Q: The target is a prohead serine protease domain-containing protein from Mesorhizobium.

Target sequence: MAEIKRSFVATVLKFAGDGIGPRQVRAVVSTGEVDRMGDIIVQSGIDLTAFRKSPTVLWQHDADHPIAKCLSVGIEGGKLVALVQFPDAGVSAKSDEVYGLIKAGVINSTSIGFVPLKYVPIDPSKPYGGQRFTSSEMLEFSFVSVPANSSALITGRSASQTPRLDAAKRKFAQLSR

Starting antibody Fv, with heavy and light chains each numbered sequentially: VH: QVQLVQSGAEVKKPGSSVKVSCKASGGTFRLYEISWVRQAPGQGLEWMGWIIPISGRVNYAQKFQGRVIITADESSNTAYMELNSLKSEDTAVYYCAKGNVYIISGSGAPPDNKLDIWGQGTMVTVSS VL: DIVLTQTPLSLPVSLGDQASISCRSSQSLLGRNGYTSLHWYLQKPGQSPKLLIYKVSNRASGVPDRFSGSGSGTDFTLKISRVEAEDLGVYFCSQYSFGTPVTFGAGTKLELK

Modelled complex:
């Protein structure tokens, strides 16, 4: 009776060390496991060509909030892994904020934005259920905050939803000090 | 704020071709989906196809397959729609519009392809 | 292709009237997780279409609350609680079912009696 809840890809974050420089983060940004919504993204089917032309990392899938550059991205151990370079301190207030929160462990999740190219239902008798995306084109990936805020945005585009989004943004910005 | 500005009206003869431009300003063009929709005088809306500008990937409506070519130039933030072998029935206003065919992983939300920003339209008249 | 049938095709009204426009699809638009990508556009005279309602019942930014959308499956309705002069024009429904072409209804012209 429990319904599948929305979730974003939990990522494994690694920070400065061998092969990872200052203000760099290595992150798992996609896996081939069944997500909480029942979908599978076949990792070898992800076309990275479009993303690599302009490998900008976003905050919350918001194209107006570029926060970092992706230096490399590829499949490692069956997972999509990226090396992310945040700009020098002082270049972007939003970038500094997000980087600080990642280092503090407050932000530890990522999610990709992709165009589905080929896909089939995992259960043929449930065509509206979970899909196996066998071919997809990644356009961006983002660091993301608590999924509950994102779910409220997805379901609440009315005027009554806008004040809650604005309040969450202001509260989040205060925490980045 | 996203805006889409289209090229000016055109008068064409049957059998010729037309190429309409759609220049985006504001927002991030590389993450757009650009759809083309036409409207014959006094008629309804007809979807022609879309493009993902950064990859050049297109999807054409079956009716226009083989006659329409949709392209994009990322350096100028401009999408183009070329319609070949024009007929009088192709007389219409041609719109570009920003849509959405991409999915955020883990959200559970399918693409909705709502067309939330429209160009001003380009009248193409095909007269014999 | 999924066919959208709008009724009526012409809807004469007086200002202040309630108006109701129907959109019926040739097949169910119920998608995954209960989402239905059925949208409404308003095209005012001499203008481009503008998004009014998306995903059945969500008002686009700046759309007054006198506009409401409802429905499920194959039957959808746009209602205007009190028609104003700025609401006159042609209303189109549209759909996107994952993996199929975008299609539009033929339009409903809302006009003064």
């Amino acid at each position: 009776m429990a319904e599948i809840k929305r979730s974003f890809v939990a990522t494994v974050l690694k920070f400065a060390g061998d092969g990872i420089g200052p203000r760099q983060v290595r992150a798992v940004v996609s896996t081939g496991e069944v997500d909480r919504m029942g979908d599978i993204i076949v990792q070898s089917g992800i076309d990275l060509t479009a993303f690599r032309k302009s490998p900008t990392v976003l905050w919350q899938h918001d194209a107006d909030h570029p926060i970092a550059k992706c230096l490399s991205v590829g499949i490692e151990g069956g997972k999509l892994v990226a090396l992310v370079q945040f700009p020098d301190a002082g270049v972007s207030a939003k970038s500094d904020e997000v980087y600080g929160l990642i280092k503090a462990g407050v932000i530890n999740s990522t999610s990709i934005g992709f165009v589905p190219l080929k896909y089939v239902p995992i259960d043929p008798s449930k065509p509206y259920g979970g899909q196996r995306f066998t071919s997809s084109e990644m356009l961006e990936f983002s660091f993301v905050s608590v999924p509950a805020n994102s779910s409220a945005l997805i379901t609440g585009r009315s005027a009554s939803q806008t004040p809650r989004l604005d309040a969450a943004k202001r509260k989040f910005a205060q925490l980045s000090r | 704020q996203v805006q889409l500005v289209q090229s000016g009206a055109e008068v064409k003869k049957p059998g010729s071709s037309v190429k309409v431009s759609c220049k985006a300003s504001g927002g991030t063009f590389r993450l757009y989906e650009i759809s083309w929709v036409r409207q014959a005088p006094g008629q309804g809306l007809e979807w022609m196809g879309w493009i993902i500008p950064i990859s050049g990937r297109v999807n054409y409506a079956q009716k226009f397959q083989g006659r329409v070519i949709i392209t994009a130039d990322e350096s100028s933030n401009t999408a183009y729609m070329e319609l070949n072998s024009l007929k009088s029935e192709d007389t219409a206003v041609y719109y570009c519009a920003k849509g959405n065919v991409y999915i955020i992983s883990g959200s559970g939300a399918p693409p909705d392809n709502k067309l939330d920003i429209w160009g001003q339209g380009t009248m193409v008249t095909v007269s014999s | 292709d999924i066919v959208l049938t709008q009724t009526p095709l012409s809807l004469p009204v007086s200002l202040g009237d309630q108006a109701s426009i129907s959109c019926r699809s040739s097949q169910s638009l119920l998608g995954r997780n209960g989402y239905t990508s059925l949208h409404w556009y308003l095209q005012k005279p001499g203008q481009s279409p503008k998004l009014l309602i998306y995903k059945v019942s969500n008002r686009a930014s700046g759309v007054p609350d006198r506009f409401s959308g409802s429905g499920s499956g194959t039957d959808f309705t746009l209602k205007i609680s009190r028609v104003e002069a700025e609401d006159l024009g042609v209303y189109f429904c549209s759909q996107y079912s994952f993996g199929t072409p975008v299609t539009f209804g033929a339009g409903t012209k809302l006009e003064l009696k």

A: Every structure and binding effect here is a model prediction, not an experimental finding.

Q: Heavy V101, in CDR-H3, only grazes the target's V115 and P116. What happens to binding if we go with V101Y?

A: It's predicted to get weaker, so the starting design remains the reference. The tyrosine only grazes target V115, while the pose shifts and heavy L31 and I52 lose contact with target L139. The larger ring probably disturbs the fit without finding a surface of its own.

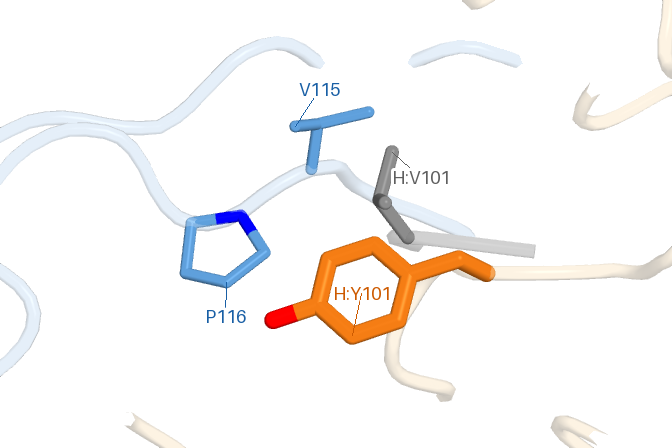
Heavy V101Y near target V115 and P116, with the old side chain gray, the new one orange and target residues blue. Each close-up shows one of several predicted models, with close polar atoms joined by dashes; some don't hold up in repeat predictions, and the text doesn't count them.

Q: Heavy I104, in the same loop, rests against target H61. What's the verdict on I104F?

A: Favourable: predicted binding improves, and this variant becomes the reference. The phenylalanine keeps target H61 and also reaches G113. Glycine has no side chain, so a flat ring can plausibly lie close to the strand there. That seems to outweigh the loss of some CDR-H1 contacts with target A63 and E140.

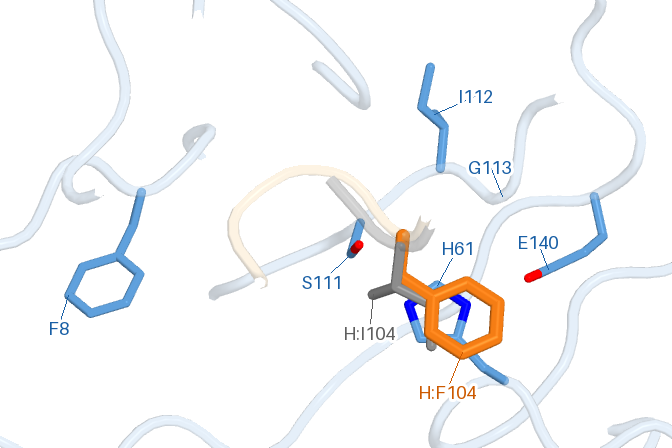
Heavy I104F with target H61, G113 and nearby residues.

Q: In CDR-H2, heavy I52 touches target L139, while heavy R57 forms salt bridges with target D47 and E137 and lies against L117. Would I52Y + R57L hurt how this binder sticks to the target?

A: Yes, it's predicted to hurt badly, and neither edit is kept. The tyrosine finds no steady contact, and the leucine merely brushes target L117. Heavy I54 also loses its hold on target A50 and K53. Removing the charge that pairs with the acidic residues is a likely cost, but the effects of the two edits can't be separated.

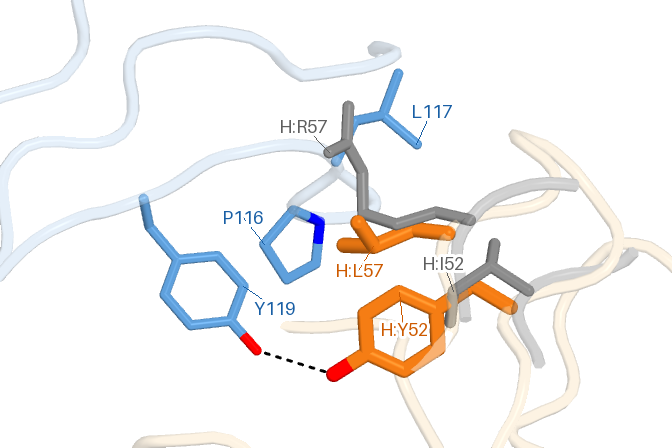
Heavy I52Y + R57L near target P116, L117 and Y119, with the old binder laid onto the new pose.

Q: What happens if we go with heavy R57S alone, replacing that same salt-bridging arginine?

A: Modelled binding gets weaker, so the arginine stays. Serine makes a hydrogen bond to target E137, but the salt bridges and the L117 contact disappear, and the pose shifts. A short, neutral side chain apparently can't replace arginine's reach and positive charge.

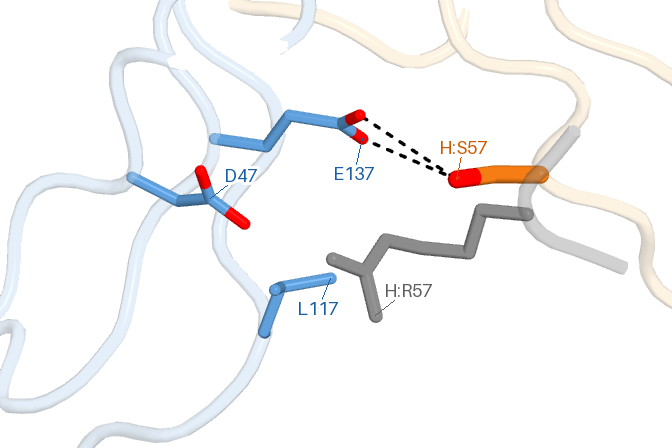
Heavy R57S with target D47, L117 and E137.

Q: Light R32, in CDR-L1, forms a salt bridge with target D39. What's the verdict on R32S?

A: Unfavourable, with weaker predicted binding, and the reference stands. The serine hydrogen-bonds to the backbone of target Y128, but the D39 pairing is gone and the pose moves. Here too, a neutral hydrogen bond seems a poor trade for a charge pair.

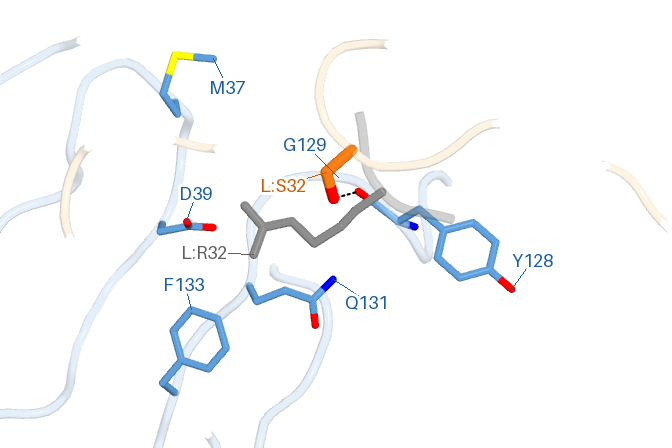
Light R32S with target D39, Y128 and nearby residues.

Q: Heavy G27, in CDR-H1, has no steady target contact. Heavy I103, in CDR-H3, makes a backbone-to-backbone hydrogen bond with target F114 and sits against F114, P116 and F133. Would G27R + I103Q hurt binding?

A: No, it's predicted to help, and both edits join I104F in the reference. The arginine has no steady contact either. The glutamine keeps the backbone bond and the contact with target F114, but gives up P116 and F133. Elsewhere, heavy T28 regains target A63, and light R32 adds a hydrogen bond to the backbone of target G129. The edited residues' own contacts don't explain the gain, and neither edit can be credited alone.

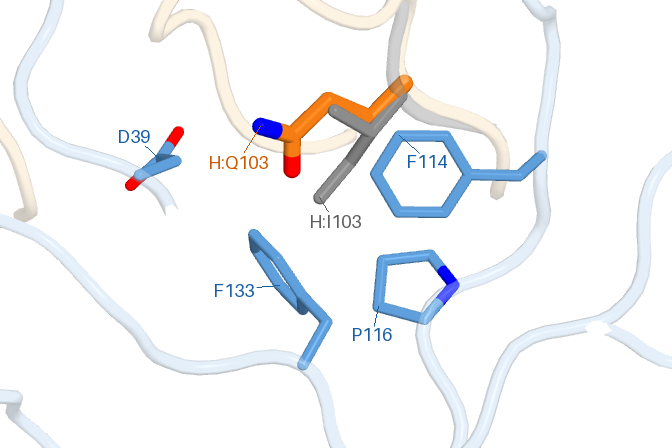
Heavy I103Q with target D39, F114, P116 and F133.

Q: Heavy S105 hydrogen-bonds to target S111 and I112 through both its backbone and its hydroxyl. What happens to binding with S105A?

A: Nothing really; the prediction is roughly unchanged, and the reference keeps serine. Alanine loses the hydroxyl's bonds but retains those of the backbone, and it nestles against target I112. Either the hydroxyl adds little, or the new nonpolar contact makes up for it.

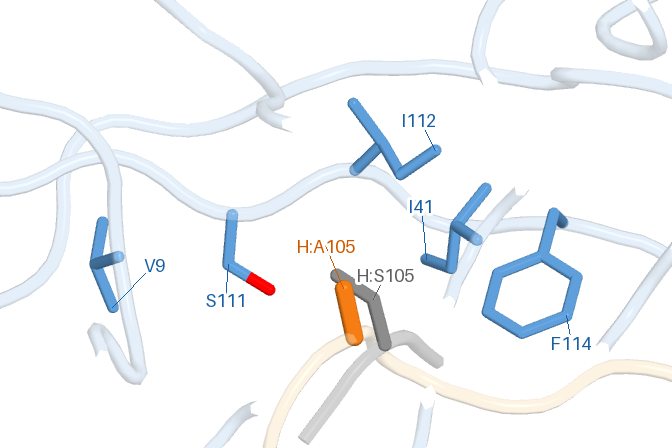
Heavy S105A with target S111, I112 and nearby residues.

Q: Heavy I54, in CDR-H2, touches target A50 and K53, and its backbone hydrogen-bonds to K53. Heavy R57 now pairs with target E137 and lies along L117. What's the verdict on I54F + R57Y?

A: Unfavourable: computed binding is weaker, so both are dropped. The phenylalanine touches target A50, F51, S54 and L139, but loses K53. The tyrosine hydrogen-bonds to target D47 and rests against L117 and E137. The broader contact may not repay the lost salt bridge and backbone bond. That fits the other replacements of heavy R57, though either edit could be responsible.

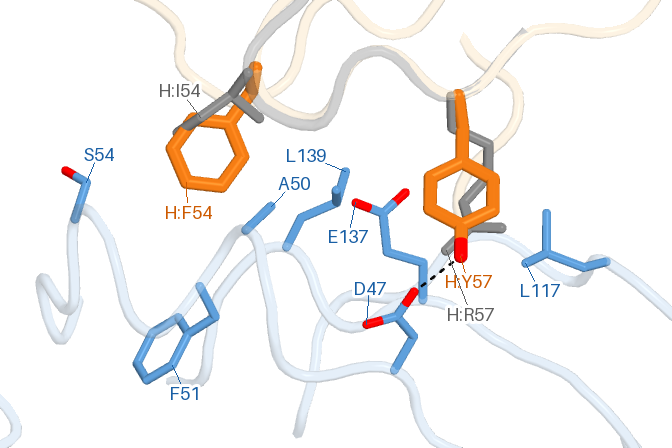
Heavy I54F + R57Y with target D47, A50, F51, S54, L117, E137 and L139, with the old binder laid onto the new pose.

Q: Heavy G106, in CDR-H3, makes a backbone hydrogen bond to target D35. Would G106E hurt?

A: Yes, it's predicted to hurt a great deal, and it isn't kept. The glutamate hydrogen-bonds to target S111 and touches V144, but the D35 bond is lost, as is the bond from light R32 to target G129. Adding a side chain may force the loop out of a shape that glycine allows.

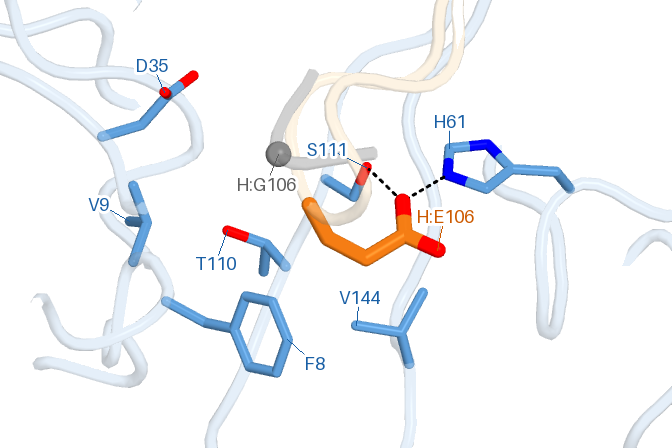
Heavy G106E with target D35, S111, V144 and nearby residues.

Q: And what happens if that same glycine, bonded to target D35, takes an uncharged ring with heavy G106F?

A: Predicted binding gets much weaker, so glycine stays. The phenylalanine reaches target R6, S111, V144 and V146, and its backbone bonds to S111. Yet the bonds to target D35 and G129 vanish again, and heavy S105 loses a hydrogen bond to S111. Since acidic and aromatic replacements both fare badly, bulk or backbone geometry is a likelier cause than charge.

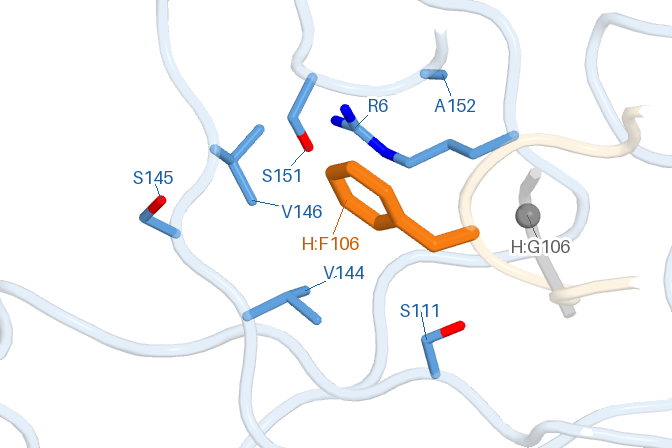
Heavy G106F with target R6, S111, V144, V146 and nearby residues.

Q: Light N33, in CDR-L1, only skims target M37 and Y128. What's the verdict on N33Q?

A: Neutral. Predicted binding is about the same, and the reference is unchanged. Glutamine skims the same residues, though heavy I52 loses contact with target V115. A slightly longer amide probably matters little at the rim of the interface.

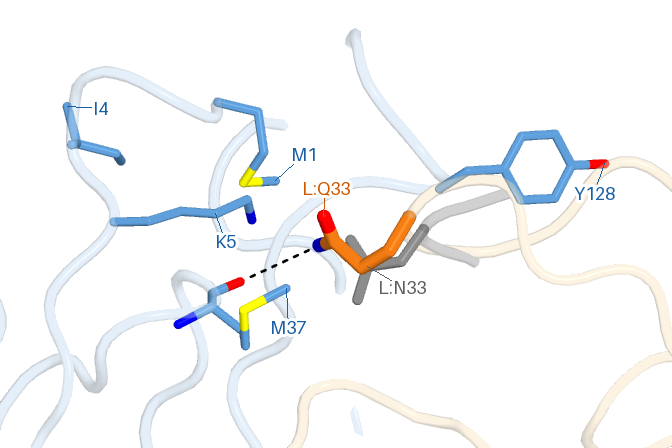
Light N33Q with target M37, Y128 and nearby residues.

Q: Heavy P111, in CDR-H3, sits against target P116. Would P111L hurt how the binder sticks?

A: Yes, the predicted loss is large, and proline is retained. Leucine makes no steady target contact and the pose shifts. Some contacts appear elsewhere, but heavy I54 no longer rests against target K53, and light R32 loses its bond to G129. Proline's rigid ring probably helps shape the loop as well as touching the target.

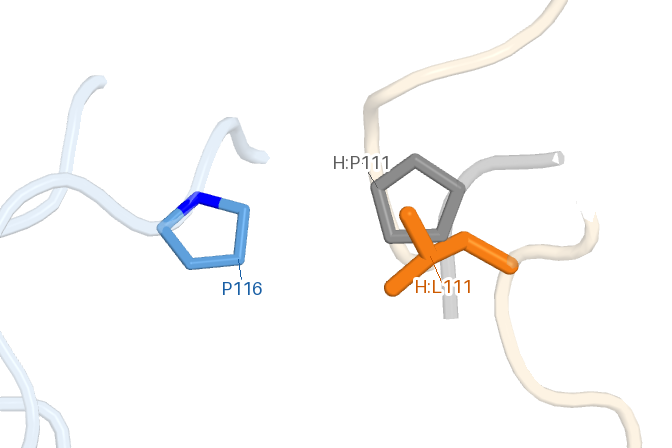
Heavy P111L with target P116.

Q: Heavy F104 lies against target H61 and G113. What happens to binding with F104P?

A: It's expected to weaken, so phenylalanine stays. Proline touches target H61 but not G113, and new contacts from heavy Y102 and S105 don't appear to compensate. Both isoleucine and proline miss G113 and fare worse than phenylalanine, which suggests that the aromatic ring's reach matters.

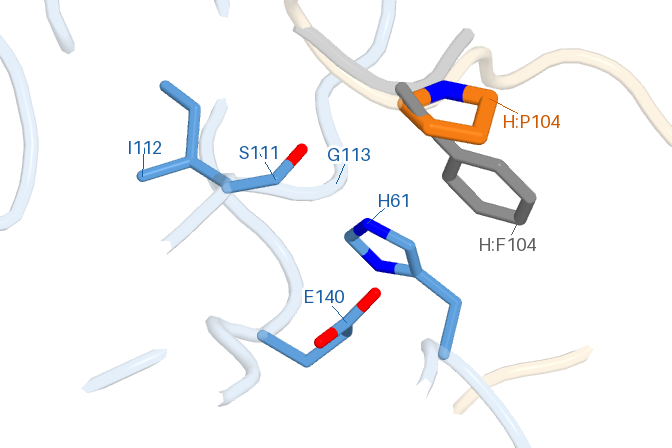
Heavy F104P with target H61, G113 and nearby residues.

Q: Heavy G108, in CDR-H3, makes only glancing contact with target M37 and D39. What's the verdict on G108A?

A: Unfavourable, with weaker modelled binding, and the edit is left out. The added methyl settles against target M37, but heavy P111 loses target P116. Even this small side chain may nudge the loop out of place.

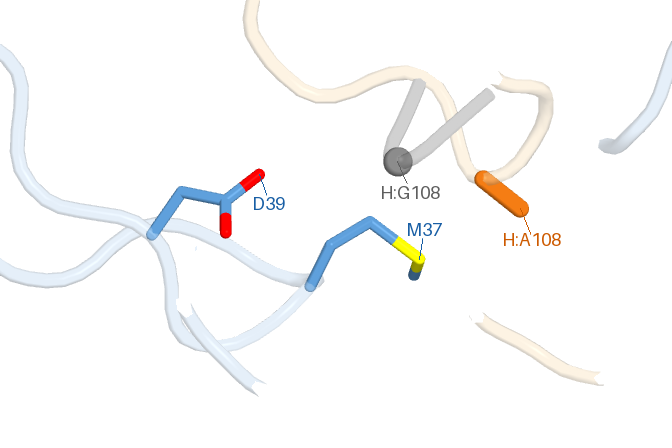
Heavy G108A with target M37 and D39.

Q: Which design comes out best overall?

A: The reference carrying heavy G27R + I103Q + I104F. It's predicted to bind far better than the start, and its interface is modelled with confidence.

Its sequence is: VH: QVQLVQSGAEVKKPGSSVKVSCKASGRTFRLYEISWVRQAPGQGLEWMGWIIPISGRVNYAQKFQGRVIITADESSNTAYMELNSLKSEDTAVYYCAKGNVYQFSGSGAPPDNKLDIWGQGTMVTVSS VL: DIVLTQTPLSLPVSLGDQASISCRSSQSLLGRNGYTSLHWYLQKPGQSPKLLIYKVSNRASGVPDRFSGSGSGTDFTLKISRVEAEDLGVYFCSQYSFGTPVTFGAGTKLELK

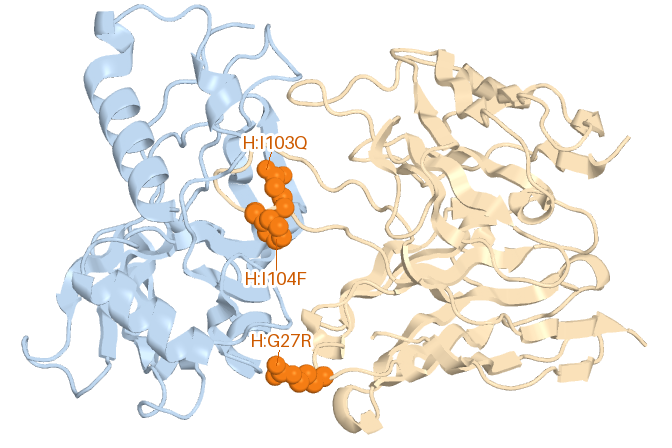
The whole final complex, with the target pale blue, the binder pale orange and side chains that differ from the start as orange spheres.

Q: So what does this target want from a binder?

A: The predictions favor a CDR-H3 that lies along the target strand from S111 to P116, held by backbone hydrogen bonds from heavy Q103 and S105. They favor an aromatic ring at heavy 104, against target H61 and G113, and accept either serine or alanine at heavy 105. Glutamine at heavy 103 is supported only together with heavy G27R.

Around that core, they favor arginine at heavy 57 and light 32, facing target E137 and D39. Heavy L31, I52 and Y102 cover the nonpolar patch at target V115 and L139, heavy I54 meets target A50 and K53, and light F98 meets target P116 and Y119, though none of these positions is edited alone.

The predictions argue against removing those salt bridges, putting tyrosine at heavy 101, or replacing heavy G106, G108 or P111, which probably set the loop's shape. Extra contacts tend not to pay here when they displace a charge pair or a backbone hydrogen bond.